# Mutating a minibinder against a phage endolysin

The surface covered by the binder was made mostly of loops, with aliphatic side chains, a proline and a tryptophan set among charged residues. It belonged to the target, an endolysin from an unclassified Caudoviricetes phage. All structures and binding outcomes described here were predicted by computation, and none came from an experiment.

Target sequence: MTLIRKGSRGYDVKIIQEYLTKCGYDTNGVDGIFGGGSDKATRDFQKDFGLGVDGIVGNGTASKLLDIYWTDISDKAEDLPWMQEAFKDYFVSEVKGVKHSPKVLAFWKDAKLGGIKDDETPYCSGAVSAWLERSGIRSQRTAWARNYLNQGVKLEEPKFGAIVVFSRGKGGHVGFVTGVTKDGSQIRVLGANQSDSVNERMFDVNRVLGYRNPHQDSTLPDAPITDSDVTSNNEA

Starting binder, 73 residues: MSELEKLIDQAIAEVKAAKTDDDATAVLAKYMPLMKDLIKDPELAVILNGMSKEEDKQEIVGELKHLRGEAQQ

This is the structural model for those sequences.
Amino acid sequence: MTLIRKGSRGYDVKIIQEYLTKCGYDTNGVDGIFGGGSDKATRDFQKDFGLGVDGIVGNGTASKLLDIYWTDISDKAEDLPWMQEAFKDYFVSEVKGVKHSPKVLAFWKDAKLGGIKDDETPYCSGAVSAWLERSGIRSQRTAWARNYLNQGVKLEEPKFGAIVVFSRGKGGHVGFVTGVTKDGSQIRVLGANQSDSVNERMFDVNRVLGYRNPHQDSTLPDAPITDSDVTSNNEA
Amino acid sequence: MSELEKLIDQAIAEVKAAKTDDDATAVLAKYMPLMKDLIKDPELAVILNGMSKEEDKQEIVGELKHLRGEAQQ
């Protein structure tokens, strides 16, 4: 599990500071350095939402933070159950070694891919499949990320909650759109197997193979504008 | 153990031994004619056939492990 606390640094810290700030908890800056302001903001959020008050952002606090922001404050995920399922797994990470964590193995099982029992297979497609199946939507049920170009209804542009498929050498990467930069050059993606965990990263639009509305009866809102940042090259 | 299970186990071993994604794809393409009439799930057969044209070695192994789990049932 990814854990962020006082002294932590990096892109995940910046993302959490953004969410805390957007939820009304002042981190004294959004700079990717988890200091005293971030610690206080985290503890205040935990207190207000009935979590353990420890100043540590792991799966429990992060999932609640995303759910509060995207479902209750912005309303963008209110009617998007697959996004709500994905939020529940925020900061789930693989365990280093010869086997997956129990949470990663649950992705394979819930995706109807239970024959996959180790960490040799990239799990971004398994996670997307699991989140769709858990929300009652028939997934592609495959480890093949590029097969997600066949899910649901084609979109010509990134929408919040859309599936996005990217090139990755001979293979691919898949996740859900959560934002787009003002100039349209980068896509913010909630996905699994990104820098070894479930998180959000920026991807160059030049790698996009396509966007899909995963469920034909859903109307996806516009993707919010997000700041340009370091692009991901560490998926898979 | 069924004929399909034996073929899948052989295919996994050979794909894992392949040095490049192109070699792994070629292994899958070699095994597909042997397995296609034994695969009961038509969607899975379509996926594997698509992957046999060009794909990432680790994704190929994952899909074969999926097929292996289906073959046991």

At the start, the binder's helix 4 lay along the target's Leu113, Ile116, Pro122 and Thr142. Helix 3 and the loop after it met the target's Trp144, while that loop and helix 2 reached the target's Lys170. In each round, a script mutated the current lead, meaning the best design up to that point.

## Round 1: Lys65Leu

Lys65Leu, in helix 4, was predicted to stabilize the complex greatly. The lysine had rested against the target's Ile116 and formed salt bridges with its Asp118 and Glu120. Leucine gave up the bridges and lay against Ile116 and Asp118, while the binder's Glu59 gained contact with the target's Pro122. A well-fitting nonpolar side chain beside Ile116 was probably worth more than the ion pairs, which must compete with water. This variant became the current lead.

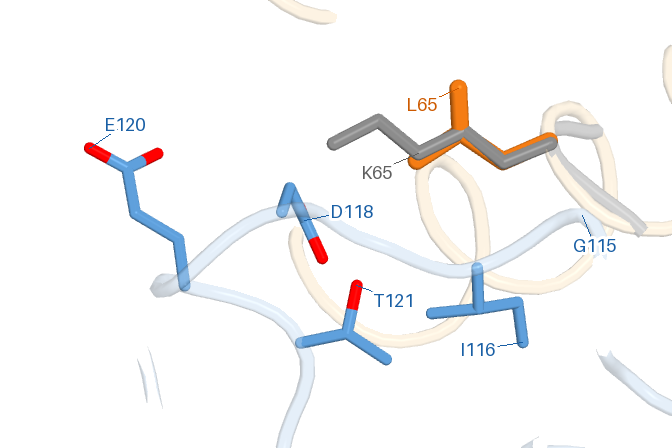
Lys65Leu near the target's Ile116, Asp118 and Glu120, with the old side chain gray, the new one orange and target residues blue. These views use one predicted model apiece and draw its polar contacts as dashes; the description keeps to bonds found in a majority of the models.

## Round 2: Glu59Tyr

With Glu59Tyr, in helix 4, predicted affinity fell sharply. Glutamate had touched the target's Pro122 and paired with its Arg168, whereas the tyrosine variant could not be placed reliably on the target. The lost charge, the bulky ring or both may have been responsible.

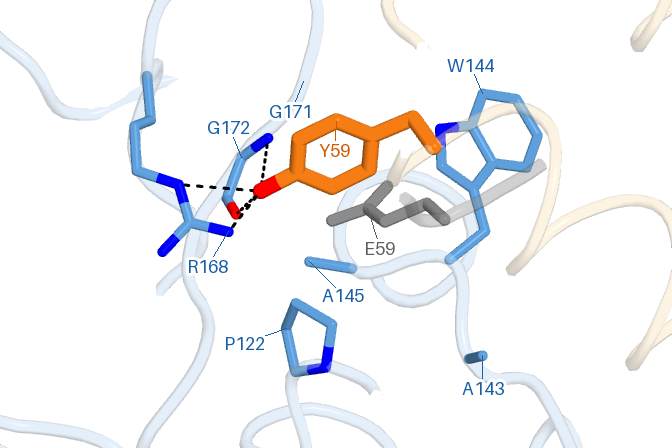
Glu59Tyr among the target's Pro122, Trp144 and Arg168.

## Round 3: His66Val

His66Val, in helix 4, had a strongly negative predicted effect. Both side chains lay against the target's Leu113 and Ile116. The binder's Ile47 even gained contact with the target's Asn147, and the binder's Glu59 formed hydrogen bonds to the target backbone at Ala145 and Gly172. The contacts did not explain the result, though valine's low helix propensity may have contributed.

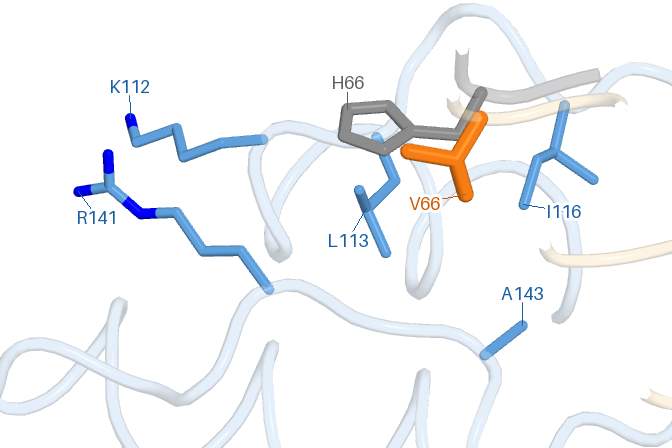
His66Val beside the target's Lys112, Leu113 and Ile116.

## Round 4: Leu65Val

Leu65Val was predicted to destabilize the complex severely. Leucine had reached from helix 4 to the target's Ile116 and Asp118, but with valine no dependable binding arrangement emerged. Nonpolar character alone was apparently insufficient here, perhaps because valine is shorter and branches close to the helix backbone.

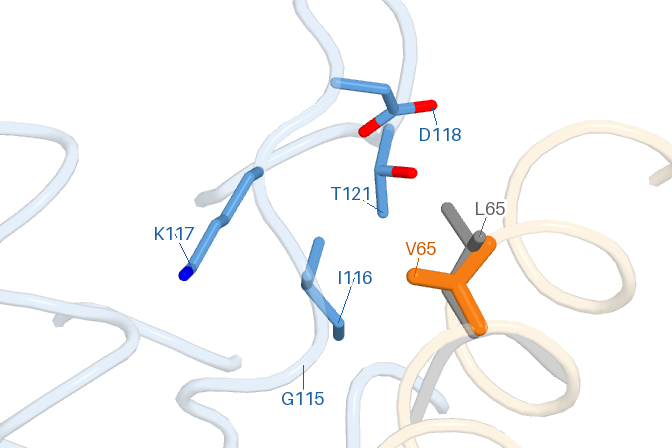
Leu65Val, laid onto the earlier design's pose, near the target's Ile116 and Asp118.

## Round 5: Glu55Trp + Gln58Asp + Gly62Ala

For Glu55Trp + Gln58Asp + Gly62Ala, the predicted effect was strongly negative. In the binder's loop, Glu55 had touched and hydrogen-bonded to the target's Trp144. In helix 4, Gln58 had leaned on the target's Pro122, and Gly62 had grazed the target's Ile116, Thr121 and Ala143. The variant's placement was uncertain, and the loss could not be assigned to any one mutation.

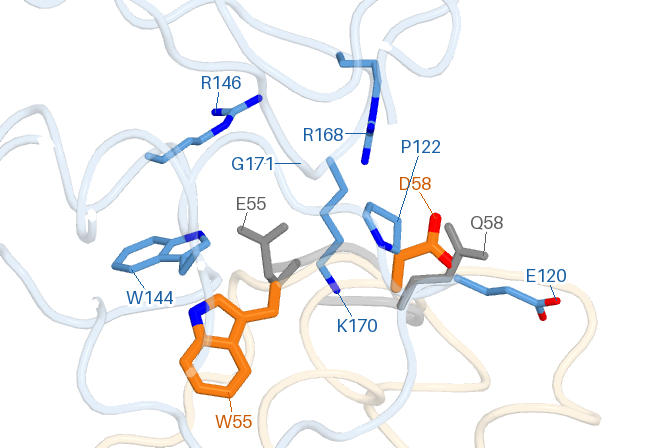
Glu55Trp and Gln58Asp with the target's Pro122, Trp144 and Lys170.

## Round 6: Glu59Asp + Gly62Leu + Glu70Tyr

Glu59Asp + Gly62Leu + Glu70Tyr, all in helix 4, sent predicted affinity far down. The mutations shortened the partner of the target's Arg168, added bulk near its Ile116 and Thr121, and put a ring near its Lys112. No trustworthy complex resulted. Crowding at the former glycine was one plausible cause, but this round did not isolate it.

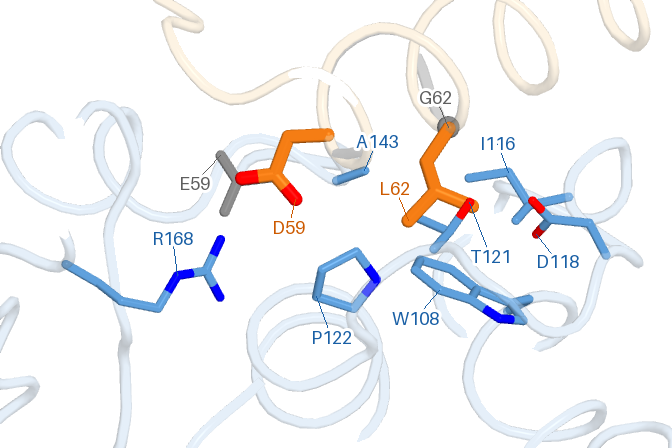
Glu59Asp and Gly62Leu, laid onto the earlier design's pose, with the target's Ile116, Thr121, Pro122 and Arg168.

## Round 7: Gly50Pro

Gly50Pro, in helix 3, was predicted to destabilize the complex greatly. Glycine had only brushed the target's Trp144, and proline made no lasting contact. The binder's Ile47 and Met51 came away from that tryptophan, and its Glu54 shifted from the target's Lys170 toward Arg146. New hydrogen bonds elsewhere did not compensate. Proline lacks the amide hydrogen that a helix relies on, so it may have distorted this segment.

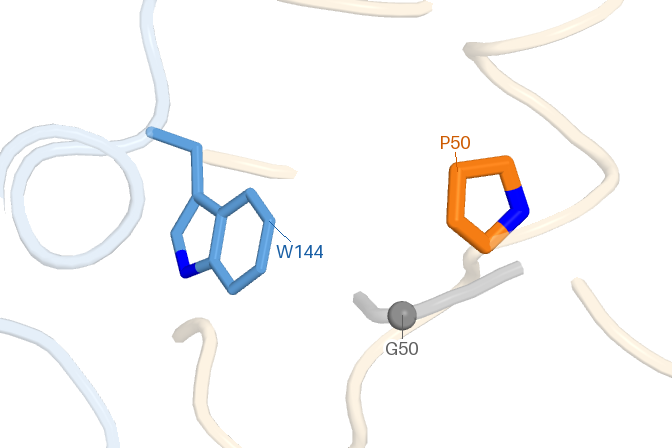
Gly50Pro next to the target's Trp144.

## Round 8: Glu59Gln

Glu59Gln brought a steep fall in predicted affinity. Glutamine kept the contact between helix 4 and the target's Pro122 but lost the salt bridge to its Arg168. The binder's Glu54 also switched target partners, from Lys170 to Arg146. Because glutamine is close to glutamate in size, this result and the earlier tyrosine both suggested that the negative charge mattered.

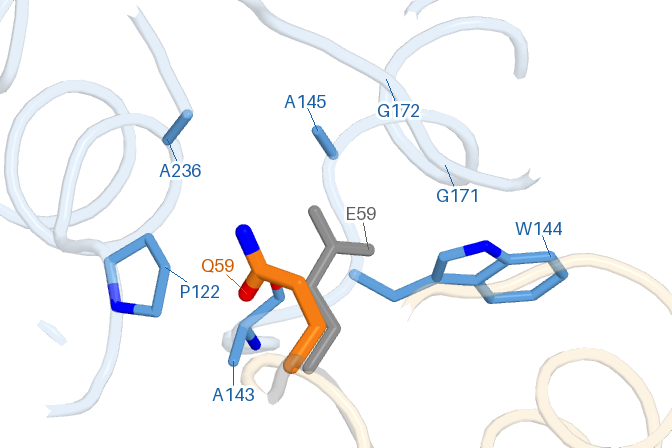
Glu59Gln near the target's Pro122, Trp144 and Ala145.

## Round 9: Glu63Tyr

The predicted effect of Glu63Tyr, in helix 4, was large and negative. Glutamate had sat against the target's Thr142, hydrogen-bonding to it and to the backbone of neighboring Ala143. With tyrosine, the binder found no convincing position. A rigid ring probably could not reproduce the carboxylate's fit against this target loop.

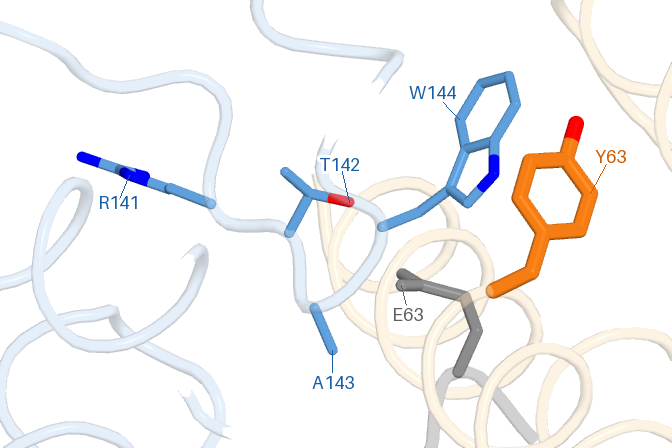
Glu63Tyr facing the target's Thr142 and Ala143.

## Round 10: Glu63Asp

With Glu63Asp, predicted affinity fell heavily. Aspartate preserved the charge of the side chain that had bonded to the target's Thr142 and Ala143, yet the modelled complex was too uncertain to show new contacts. Being one methylene shorter, it may have failed to reach those partners from helix 4.

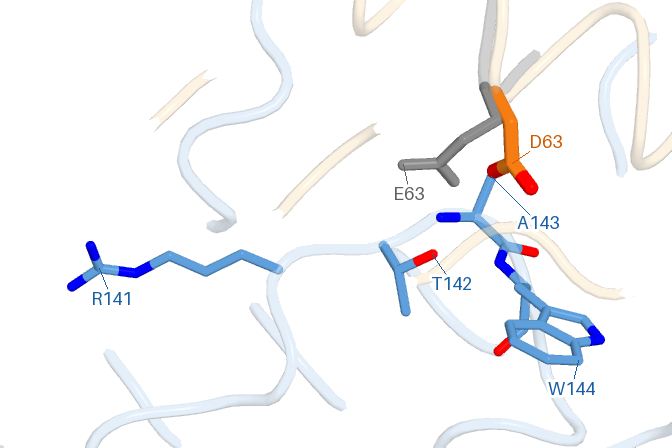
Glu63Asp, laid onto the earlier design's pose, by the target's Thr142 and Ala143.

## Round 11: Glu55Asp

Glu55Asp, in the binder's loop, was predicted to destabilize the complex strongly. Glutamate had lain against the target's Trp144 and hydrogen-bonded to it, while the aspartate variant had no reliable binding mode. Drawing the charge closer to the backbone may have spoiled that interaction or changed the loop's shape. The current lead still carried only Lys65Leu.

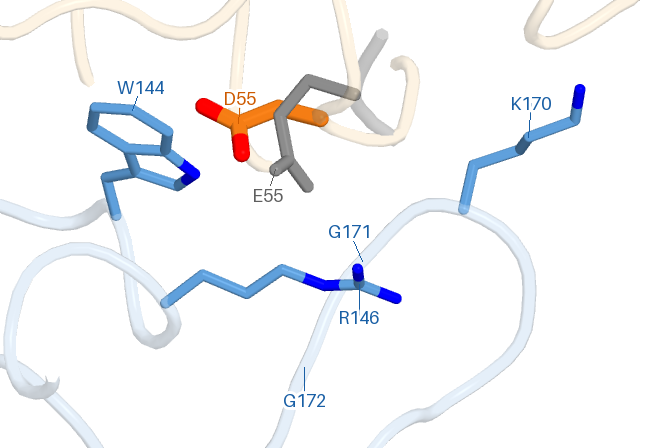
Glu55Asp, laid onto the earlier design's pose, near the target's Trp144 and Lys170.

## Round 12: Glu54Val

With Glu54Val, in the same loop, predicted affinity rose sharply. Glutamate had formed a salt bridge with the target's Lys170, whereas valine settled against its Trp144. The surroundings rearranged too: the binder's Lys53, Glu55 and Asp56 gained contact with the target's Trp144, Lys170 and Gly171, respectively. Meanwhile, the binder's Ile47 and Met51 left the tryptophan, and its Glu43 lost a salt bridge to the target's Arg138.

A compact nonpolar group probably suited the neighborhood of the indole ring better than a carboxylate did. Glu54Val joined Lys65Leu in the current lead.

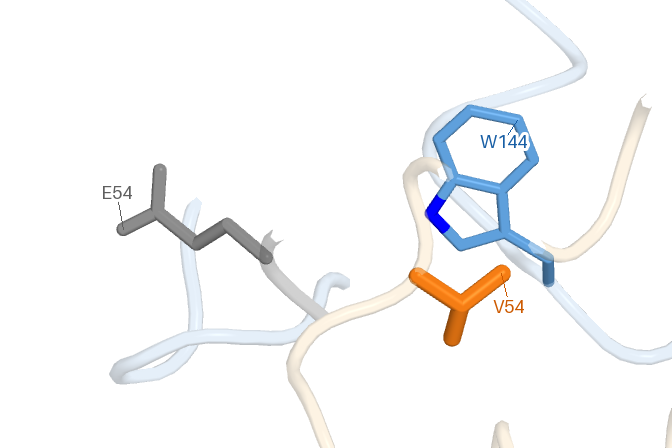
Glu54Val beside the target's Trp144, with the old binder laid onto the new pose.

## Round 13: Glu70Tyr

Glu70Tyr, late in helix 4, had a negative predicted effect. Old and new side chains alike only skimmed the target's Lys112, and the binder's Glu63 gained a hydrogen bond to the target backbone at Trp144. These contacts offered no clear reason for the decline, and the mutation was dropped.

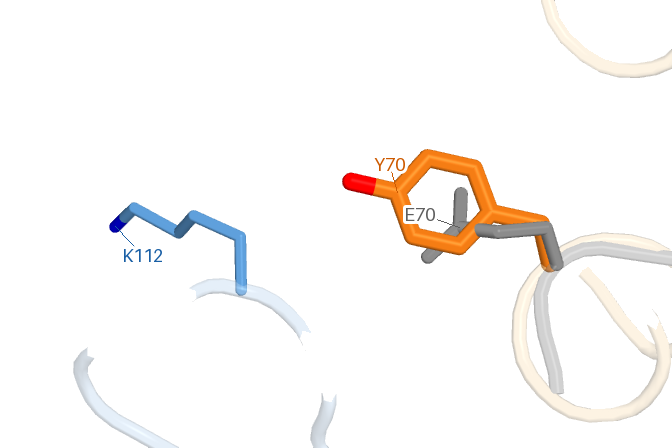
Glu70Tyr near the target's Lys112.

## Round 14: Gly50Asn + Glu55Ala + Asp56Ser

Together, Gly50Asn + Glu55Ala + Asp56Ser were predicted to stabilize the complex. In helix 3, Asn50 rested on the target's Trp144, which glycine had hardly reached. In the loop, Ala55 replaced glutamate's packing against the target's Lys170 with a hydrogen bond between their backbones. Ser56 made only faint contact, giving up aspartate's salt bridge to the target's Arg168.

Elsewhere in the binder, Thr25 gained a hydrogen bond to the target's Lys170, Glu43 recovered its bridge to the target's Arg138, and Lys53 and Val54 stopped packing against the tryptophan. A smaller, less acidic loop may have seated more easily, but no single mutation could be credited. All three entered the current lead.

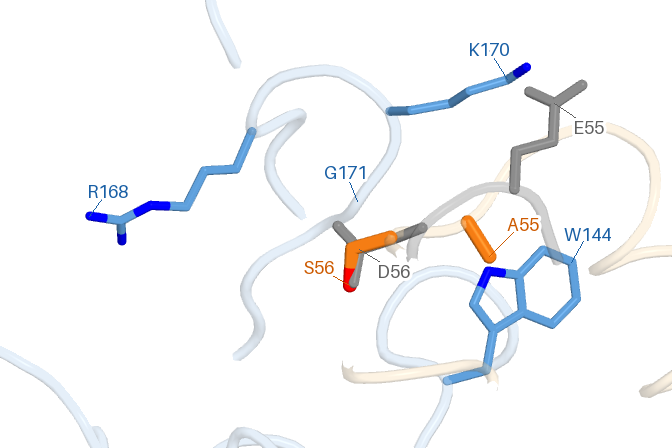
Glu55Ala and Asp56Ser with the target's Trp144, Arg168, Lys170 and Gly171.

## Round 15: Asn50Phe + Val54Ala + Gln58Arg

Asn50Phe + Val54Ala + Gln58Arg lowered predicted affinity drastically. The binder's Asn50 and Gln58 had touched the target's Trp144 and Pro122, respectively. Between them, Val54 had lain against the target's Arg146 and Lys170, its backbone hydrogen-bonded to Trp144. The variant could not be positioned with confidence. Added bulk on either helix or lost packing in the loop could have been the cause.

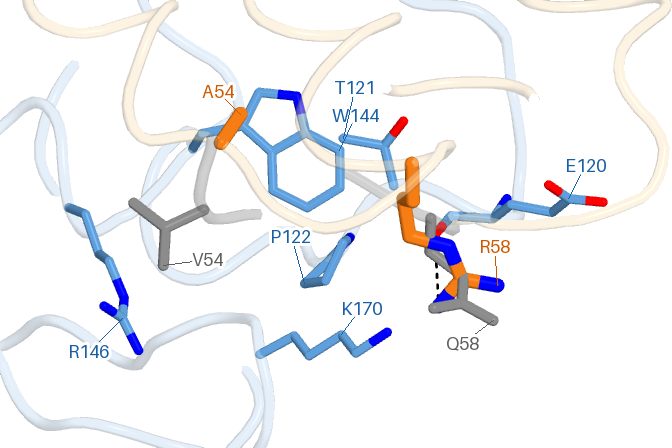
Val54Ala and Gln58Arg among the target's Pro122, Trp144, Arg146 and Lys170.

## Round 16: Val54Asp

For Val54Asp, the predicted effect was negative. Aspartate kept the loop's backbone hydrogen bond to the target's Trp144 and still touched its Arg146 and Lys170, but formed no salt bridge with either. The binder gained other contacts around Trp144, while its Thr25 and Glu43 lost their polar links to the target. As with the original glutamate, an acid here may have cost more to strip of water than it returned.

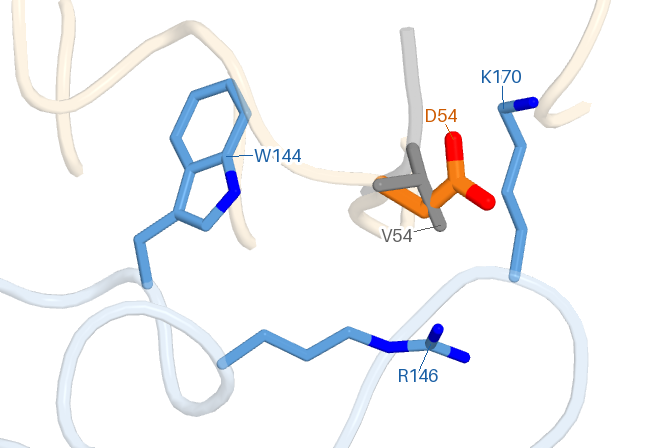
Val54Asp beside the target's Trp144, Arg146 and Lys170.

## Round 17: Asp22Leu + Lys53Arg + Ala55Leu

Asp22Leu + Lys53Arg + Ala55Leu were predicted to destabilize the complex greatly. In helix 2, Leu22 lost aspartate's salt bridge to the target's Lys170 and found no persistent partner. The binder's Thr25 also let go of that lysine, and Leu55 lay against it without alanine's backbone hydrogen bond. Arg53, in helix 3, gained contact with the target's Trp144. Leaving the lysine short of polar partners probably outweighed the new packing, although the mutations' separate shares were unknown.

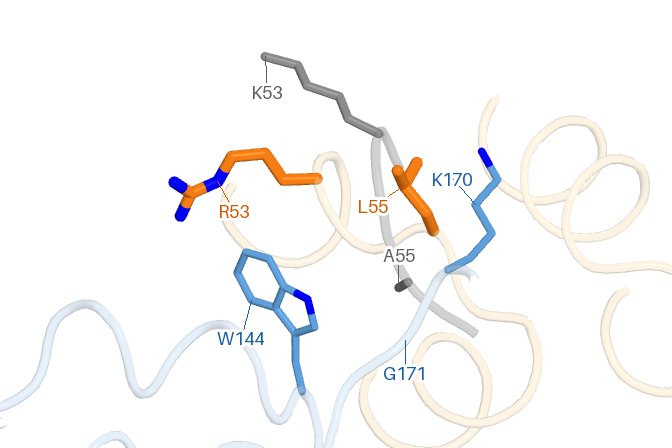
Lys53Arg and Ala55Leu near the target's Trp144, Lys170 and Gly171.

## Round 18: Asp21Trp + Ala55Leu + Glu63Trp

With Asp21Trp + Ala55Leu + Glu63Trp, predicted affinity fell far below that of the current lead. Asp21 in helix 2 and Ala55 in the loop had both engaged the target's Lys170, while Glu63 in helix 4 had bonded to the target's Thr142 and Ala143. No credible arrangement was found for the variant. The result agreed with the earlier sensitivity of Glu63, but the other mutations may also have contributed.

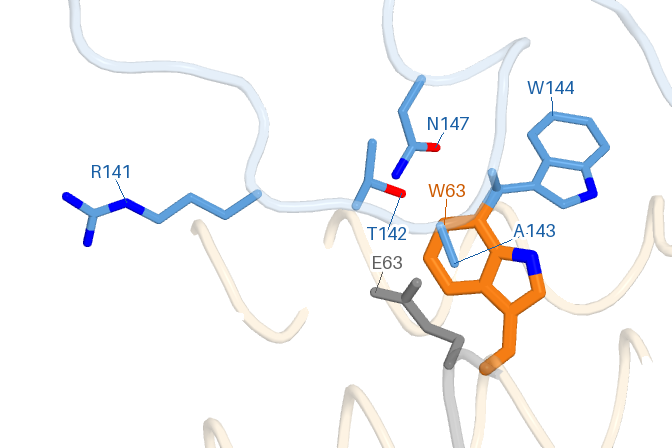
Glu63Trp with the target's Thr142, Ala143 and Trp144.

## The resulting design

The best design overall came from round 14 and carried Gly50Asn + Glu54Val + Glu55Ala + Asp56Ser + Lys65Leu. Its predicted affinity was far above that of the starting binder, and its interface was modelled with confidence.

Final binder: MSELEKLIDQAIAEVKAAKTDDDATAVLAKYMPLMKDLIKDPELAVILNNMSKVASKQEIVGELLHLRGEAQQ

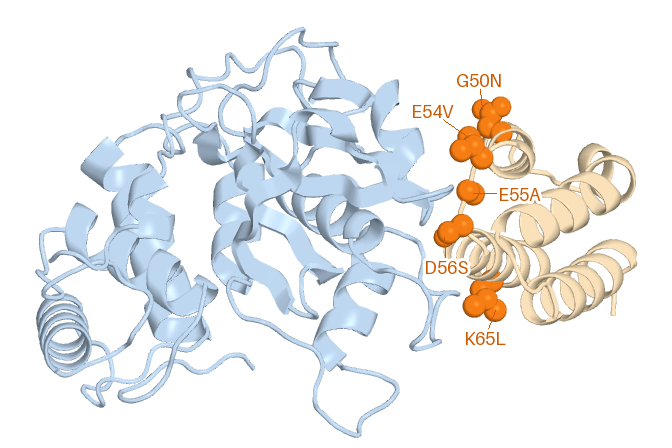
The whole final complex, with the target pale blue, the binder pale orange and side chains that differ from the start as orange spheres.

## What the predictions favored against this target

Along the binder's helix 4, the predictions favored leucine at 65 against the target's Ile116, and histidine at 66 against the target's Leu113 and Ile116. Glutamate was preferred at 63, where it hydrogen-bonded to the target's Thr142 and Ala143. It was also preferred at 59, where it paired with the target's Arg168 in an earlier lead and met the target's Trp144 and Ala145 backbone in the final design.

Around the target's Trp144 and Lys170, the predictions favored valine over an acid at binder position 54, with Asn50, Ala55 and Ser56 supported only as a set. In the final model, the binder's Asn50 and Met51 rested on the tryptophan, while its Asp21, Asp22, Thr25 and Ala55 backbone gave the lysine polar surroundings.

The single changes to avoid, by these predictions, were proline at binder position 50, aspartate at 54, 55 or 63, glutamine at 59, valine at 65 or 66, and tyrosine at 59, 63 or 70. Every combination that introduced an aromatic ring also lowered predicted affinity. Both large predicted gains came from trading a salt-bridging residue for an aliphatic one beside a nonpolar target side chain, so a modelled salt bridge was not in itself a reason to keep a charge.